# A nanobody against a Bacillus endospore appendage protein

The starting design is a 122-residue nanobody, modelled against the strands and loops of an endospore appendages core domain-containing protein from an unclassified Bacillus.

Target: MREEKHKKSDCDCEKKPIKKPLSPPKPKPTSPTTSPVRDCCPPCDEIEIICTKLCGNLFLDQDVHYLEIWKKELNVKTIVTVSVFNSATSTTFLRVTVYRFGQSSIVFKVPRGNTLSATVEGVTTISVAREEDGVTEGTFCLEICFPFSDKTFFFN

Starting nanobody: QVQLVESGGGLVQAGGSLRLSCAASGSLSGIVEMGWYRQAPGKQRELVAVIMKYGITDYADSVEGRSTISSDNAKNTVYLQLSSLKPEDTAVYYCNALKLGRRNGREARGYWGQGTQVTVSS

Backbone model:
Amino acid sequence: MREEKHKKSDCDCEKKPIKKPLSPPKPKPTSPTTSPVRDCCPPCDEIEIICTKLCGNLFLDQDVHYLEIWKKELNVKTIVTVSVFNSATSTTFLRVTVYRFGQSSIVFKVPRGNTLSATVEGVTTISVAREEDGVTEGTFCLEICFPFSDKTFFFN
Amino acid sequence: QVQLVESGGGLVQAGGSLRLSCAASGSLSGIVEMGWYRQAPGKQRELVAVIMKYGITDYADSVEGRSTISSDNAKNTVYLQLSSLKPEDTAVYYCNALKLGRRNGREARGYWGQGTQVTVSS
């Protein structure tokens, strides 16, 4: 179903499921002889954006040159903010590759002692590789955002 | 097991060009990156170029603008074209492949060829 077009009035579609109101709407007298249409749009399908954060450690040595630090297993598009810190004790750059569905990948190199970040749409896989021989260590943090709908019903 | 065989090295005059080839054989499933490194005498082995999944490439600053990495997947071969060669490019050039492990499909191990000598004379 196509997403409803949103008007720029004070009465716009809600994006949450219909819930019991926290308080009754304040009754307002409508103009007695004009159309008493409220400013609200018809109800729309509710979509929430859920964001979650996770962090981990990185250690790449002679045996492990490359890690896939995140892989999408969801069937929805995701937006990911990836932050990678490369420790000053590392011997070389960390190369971060952010793979996307239907688009070219994003590649950036994190120098020793520094953190670099990117926010990327449509992410499918994030990998980290050391650029040269040696040992690299550091940390990563991800914020993963995706749409969520609670329209799953018990009997479907 | 992955085997990598480099070819195309040799002696070349400064300003010239070379095309290096790396033929891969063995168990090739799970390779996520291939690349070229080089090592001059007394120096640490350094990256020259890498080709990643979906044909994405990256280059060391020292060769950017005068090198091209490419692949022929039907021949399981990766190429490095070097042009405008300088004496500083003299080194042994190694092919590298990163292959995901069978037990842990999130880590990759590096495989190396024996290397091919490139010598650039002035």

Numbering is sequential along each chain, and residues belong to the nanobody unless marked as the target's. CDR3 pairs its backbone with the target strand spanning V64 to E68, while V32, E33, L98, L100 and A108 gather around target Y66. CDR2 covers target T97, Y99, S105 and V107, and the framework meets target E131 and D133.

All structures and effects on binding here are computed, not measured. Each round mutates the current lead, initially this design.

## The paired strand and its neighbors

Problem 1. How does the E33Q+R106N+A108I variant bind compared with the current lead?

Solution. It is predicted to bind far more weakly. E33 forms a salt bridge with target R95, which neutral glutamine cannot retain, while R106 and A108 supply the backbone pairing. The variant has no reliable placement, so the responsible mutation is unknown.

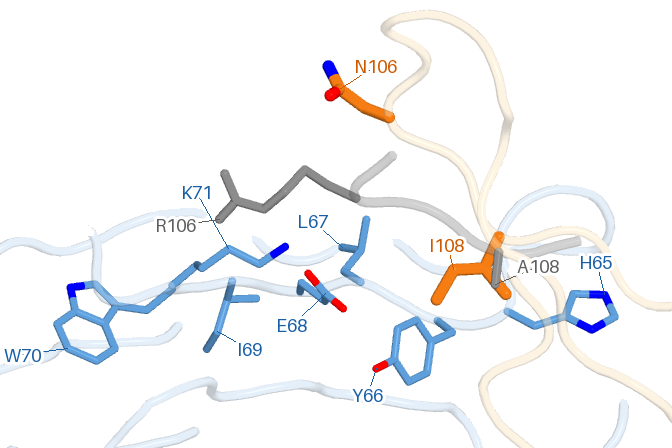
R106N+A108I overlaid on the earlier pose, with old side chains gray, new ones orange and target H65 to K71 blue. These views use one predicted model apiece and draw its polar contacts as dashes; the description keeps to bonds found in a majority of the models.

Problem 2. Does V50A+Y54F+R109N lose affinity?

Solution. Yes, much predicted affinity is lost. Y54 rests against target Y99, while V50 and R109 only graze target R95 and D63, respectively. The mutations remove bulk, a hydroxyl and a charge, but no dependable structure shows which matters.

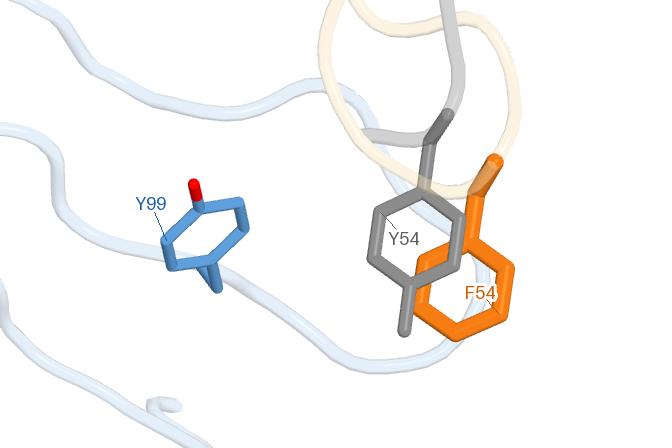
Y54F beside target Y99.

Problem 3. Does R106Y+G110K strengthen or weaken the complex?

Solution. It greatly weakens the modelled complex, leaving its geometry uncertain. R106 lies against target E68, and G110 skims target H65. Tyrosine may forfeit a charge attraction, or lysine may crowd the space beside glycine.

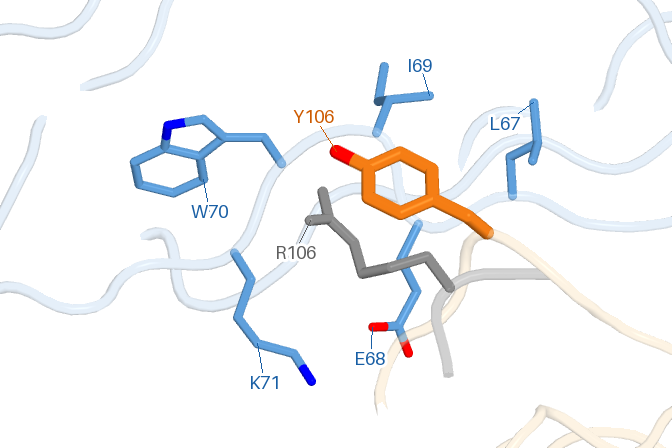
R106Y overlaid on the earlier pose, beside target L67 to K71.

Problem 4. How does D58S+A108R compare with the current lead?

Solution. Predicted binding is far weaker, with no trustworthy pose. Serine cannot keep D58's salt bridge to target K109. A108 hydrogen-bonds to the backbone of target H65 and Y66, a close approach that may leave no room for arginine.

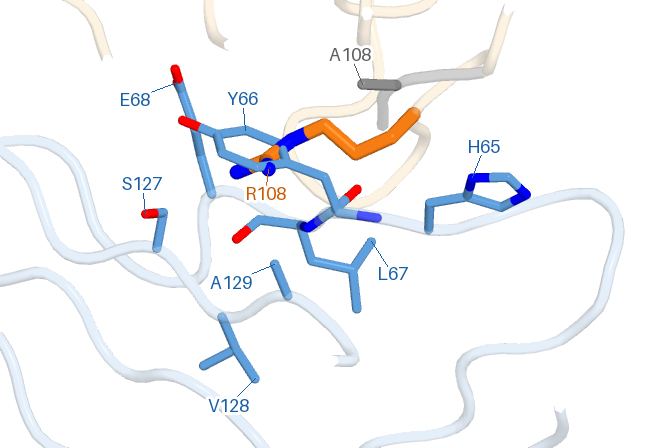
A108R overlaid on the earlier pose, near target H65 to E68 and S127 to A129.

Problem 5. Does V32P+D58E+L98N lose affinity?

Solution. Yes, computed affinity falls sharply, and the new contacts are unresolved. V32 and L98 both touch target Y66, so proline's constrained backbone or asparagine's polarity could disturb that cluster. Glutamate keeps the negative charge near target K109 and E131.

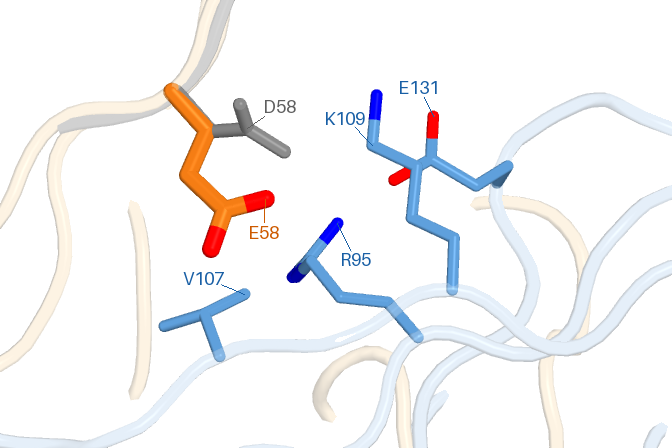
D58E overlaid on the earlier pose, among target R95, V107, K109 and E131.

Problem 6. Does L98Q+R106F+R109Y strengthen or weaken the complex?

Solution. It is predicted to weaken it severely. Glutamine puts a polar group where leucine meets target H65 and Y66, and aromatic rings replace positive charges near target E68 and D63. Either could hurt, though no settled pose confirms it.

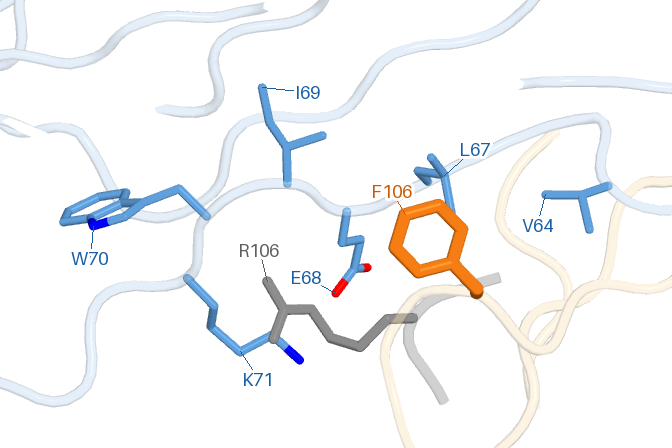
R106F overlaid on the earlier pose, near target V64 and L67 to K71.

## Around the target's tyrosines

Problem 7. How does V32L+V50I bind relative to the current lead?

Solution. It is expected to bind much more weakly and cannot be placed confidently. V32 contacts target Y66, and V50 brushes target R95. Each gains just one carbon, suggesting that at least one site is sensitive to shape.

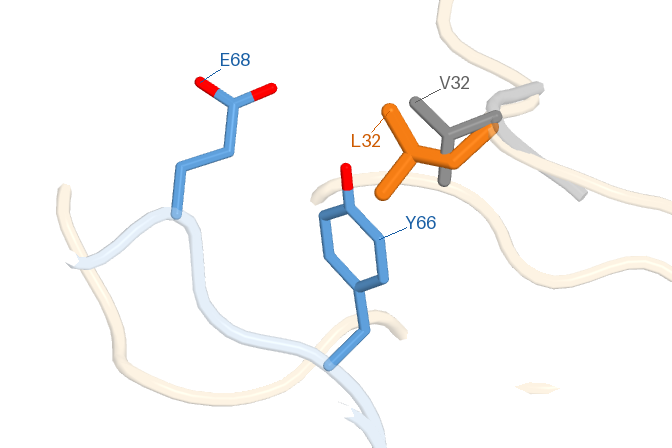
V32L overlaid on the earlier pose, beside target Y66 and E68.

Problem 8. Does Y54R+R109M+G110N lose affinity?

Solution. Yes, the predicted loss is large. The mutations remove an aromatic partner for target Y99, a charge near target D63 and a flexible glycine near target H65. With no clear pose, these remain only candidate causes.

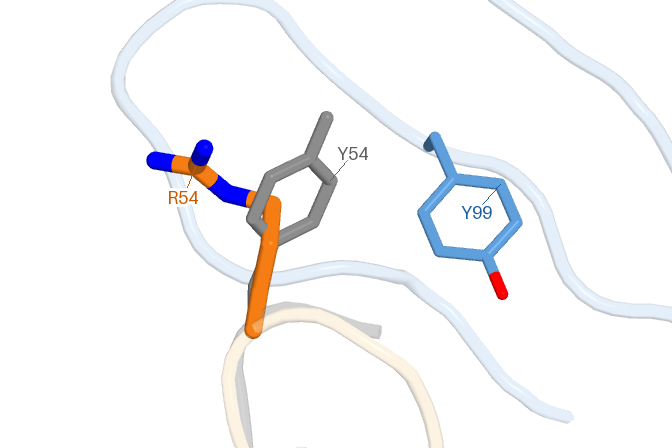
Y54R overlaid on the earlier pose, beside target Y99.

Problem 9. Does I56L+L98F+G105Q strengthen or weaken the complex?

Solution. It weakens the computed complex greatly. I56 meets target S105, L98 meets target H65 and Y66, and G105 scarcely reaches target E68. Altered branching or extra bulk may fit poorly, but the variant's contacts are unknown.

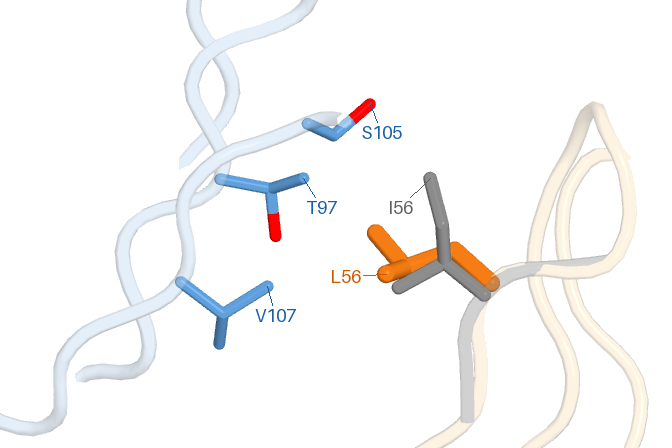
I56L near target T97, S105 and V107.

Problem 10. How does K53R+D58V compare with the current lead?

Solution. It is predicted to bind more tightly and becomes the current lead. Position 53 trades packing against target Y99 for a salt bridge with target E68. Position 58 gives up its bridge to target K109, but sheds a like charge near target E131 and packs against target R95 and V107. L47 also gains a backbone hydrogen bond to target E132. Arginine's reach and reduced repulsion may both help, though neither mutation is tested alone.

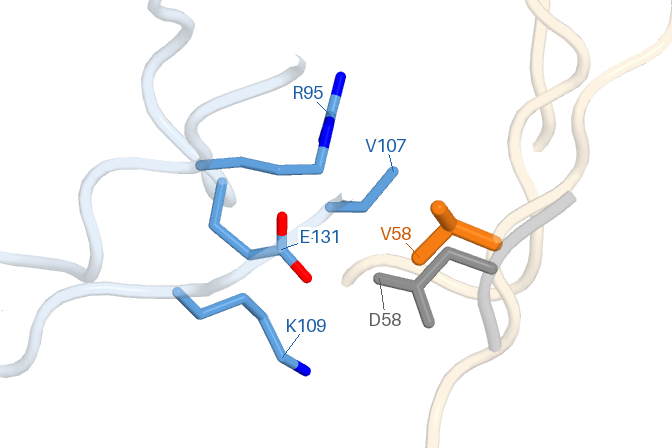
D58V among target R95, V107, K109 and E131.

Problem 11. Does V32Y+Y54N lose affinity?

Solution. Yes, predicted affinity drops steeply, and no convincing pose emerges. Tyrosine may be too large for valine's place against target Y66, while asparagine offers target Y99 less packing surface than a ring does.

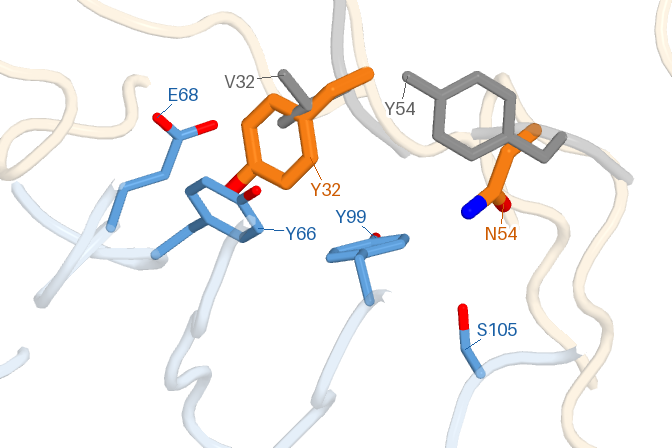
V32Y+Y54N overlaid on the earlier pose, near target Y66, E68, Y99 and S105.

## CDR2 and the surrounding loops

Problem 12. Does V32T+I56K strengthen or weaken the complex?

Solution. The modelled complex is far weaker and its arrangement uncertain. Threonine resembles valine in shape but brings a hydroxyl toward target Y66. Lysine adds charge where I56 touches target Y99 and S105. One or both sites may prefer nonpolar side chains.

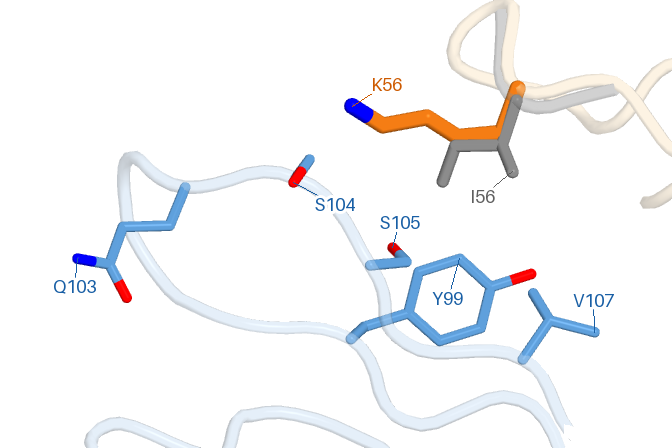
I56K overlaid on the earlier pose, near target Y99, S105 and V107.

Problem 13. How does G55D+I56V+L100R bind relative to the current lead?

Solution. It is predicted to bind more weakly. Position 55 makes no lasting contact before or after, and V56 keeps target S105 but loses target Y99. R100 exchanges leucine's packing on target Y66 for a salt bridge with target E68. E33 also loses target Y66, and L47 loses its hydrogen bond. The new bridge may not repay these losses.

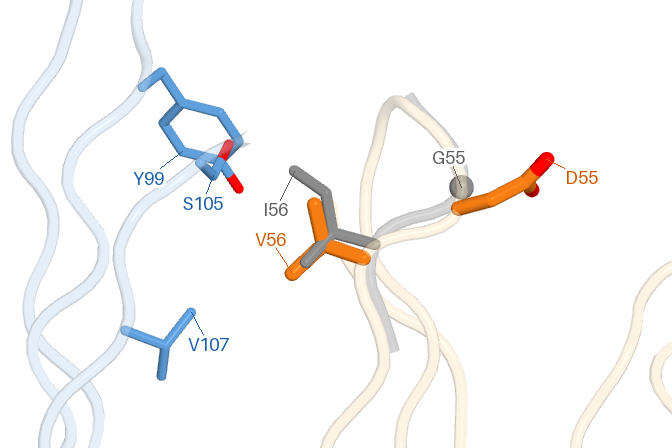
G55D+I56V near target Y99, S105 and V107.

Problem 14. Does G55D+I56V+G105P lose affinity?

Solution. No, it gains predicted affinity and becomes the current lead. Positions 55 and 105 make no steady contact before or after, and V56 again keeps only target S105. M52 gains packing against target R95, and R53 against target Y99, while V58 loses target V107. Proline may stiffen CDR3. The contrast with the previous round suggests that L100R hurts, G105P helps, or both.

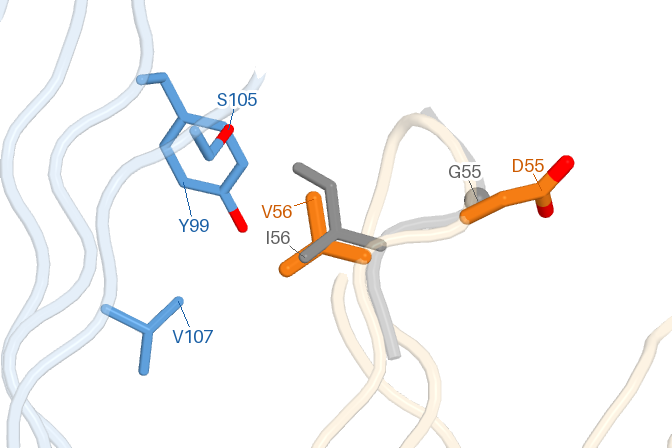
G55D+I56V near target Y99, S105 and V107.

Problem 15. Does I31V+V58S+R102P strengthen or weaken the complex?

Solution. It strengthens the predicted complex, giving a new current lead. Positions 31 and 102 have no stable target contact in either design. Where V58 packs against target R95, serine only grazes target R95, V107, K109 and E131. Y59 gains a backbone hydrogen bond to target K109, while M52 loses target R95. Serine may allow a closer backbone approach, and proline may steady CDR3, but their effects are not separated. Serine's acceptance here also casts suspicion on A108R in round 4, although the backgrounds differ.

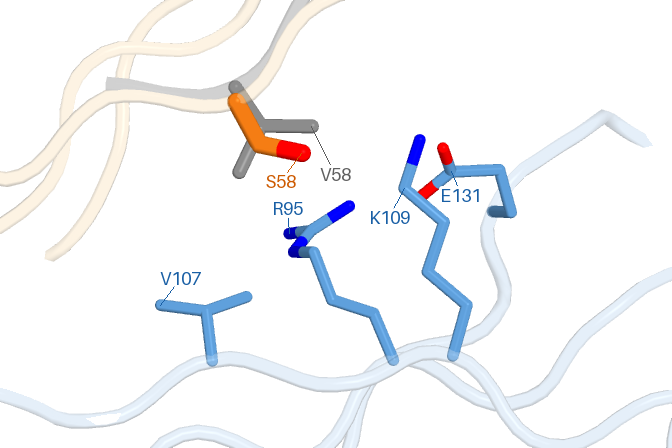
V58S among target R95, V107, K109 and E131.

Problem 16. How does S58T+N96Y+L100Y compare with the current lead?

Solution. It is expected to bind far more weakly, with no reliable placement. Every side chain grows: at 58 near target K109, at 96 near target H65, and at 100 against target Y66. Crowding is a plausible cause.

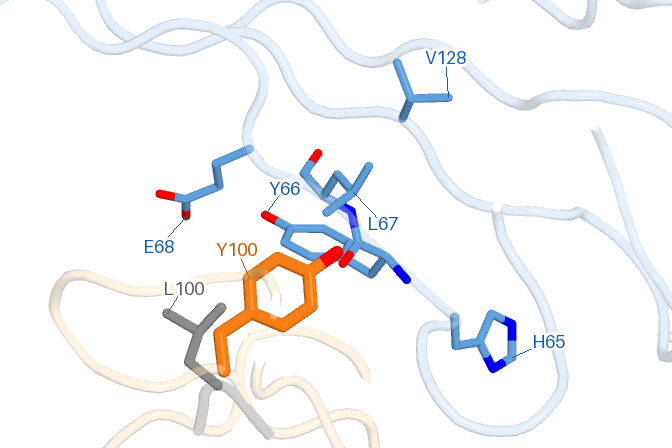
L100Y overlaid on the earlier pose, near target H65 to E68 and V128.

## The whole interface

The best design comes from round 15 and carries I31V+K53R+G55D+I56V+D58S+R102P+G105P. Its predicted binding is far better than the start's, with moderate confidence in the modelled interface.

Final nanobody: QVQLVESGGGLVQAGGSLRLSCAASGSLSGVVEMGWYRQAPGKQRELVAVIMRYDVTSYADSVEGRSTISSDNAKNTVYLQLSSLKPEDTAVYYCNALKLGPRNPREARGYWGQGTQVTVSS

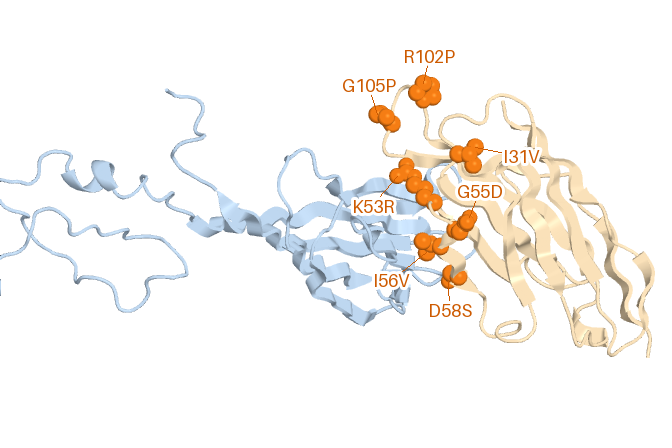
The final complex, with the target pale blue, the nanobody pale orange and side chains that differ from the start as orange spheres.

The predictions favor a binder that pairs the backbones of R106 and A108 with the target strand and surrounds target Y66 with the aliphatic V32, L98, L100 and A108. In CDR2, they favor M52 against target T97, aromatic Y54 against target Y99 and compact V56 against target S105. Complementary charges surround this packing: E33, R45, R53 and R109 pair with target R95, D133, E68 and D63, respectively. Y37, L47 and Y59 add hydrogen bonds.

The best predicted design also has a small, uncharged residue at 58 and prolines at 102 and 105, which make no steady target contact. The predictions argue against extra bulk or polarity around target Y66, and against replacing Y54, R106 or R109. Because every round combines mutations, these preferences are better supported as a pattern than at any single position.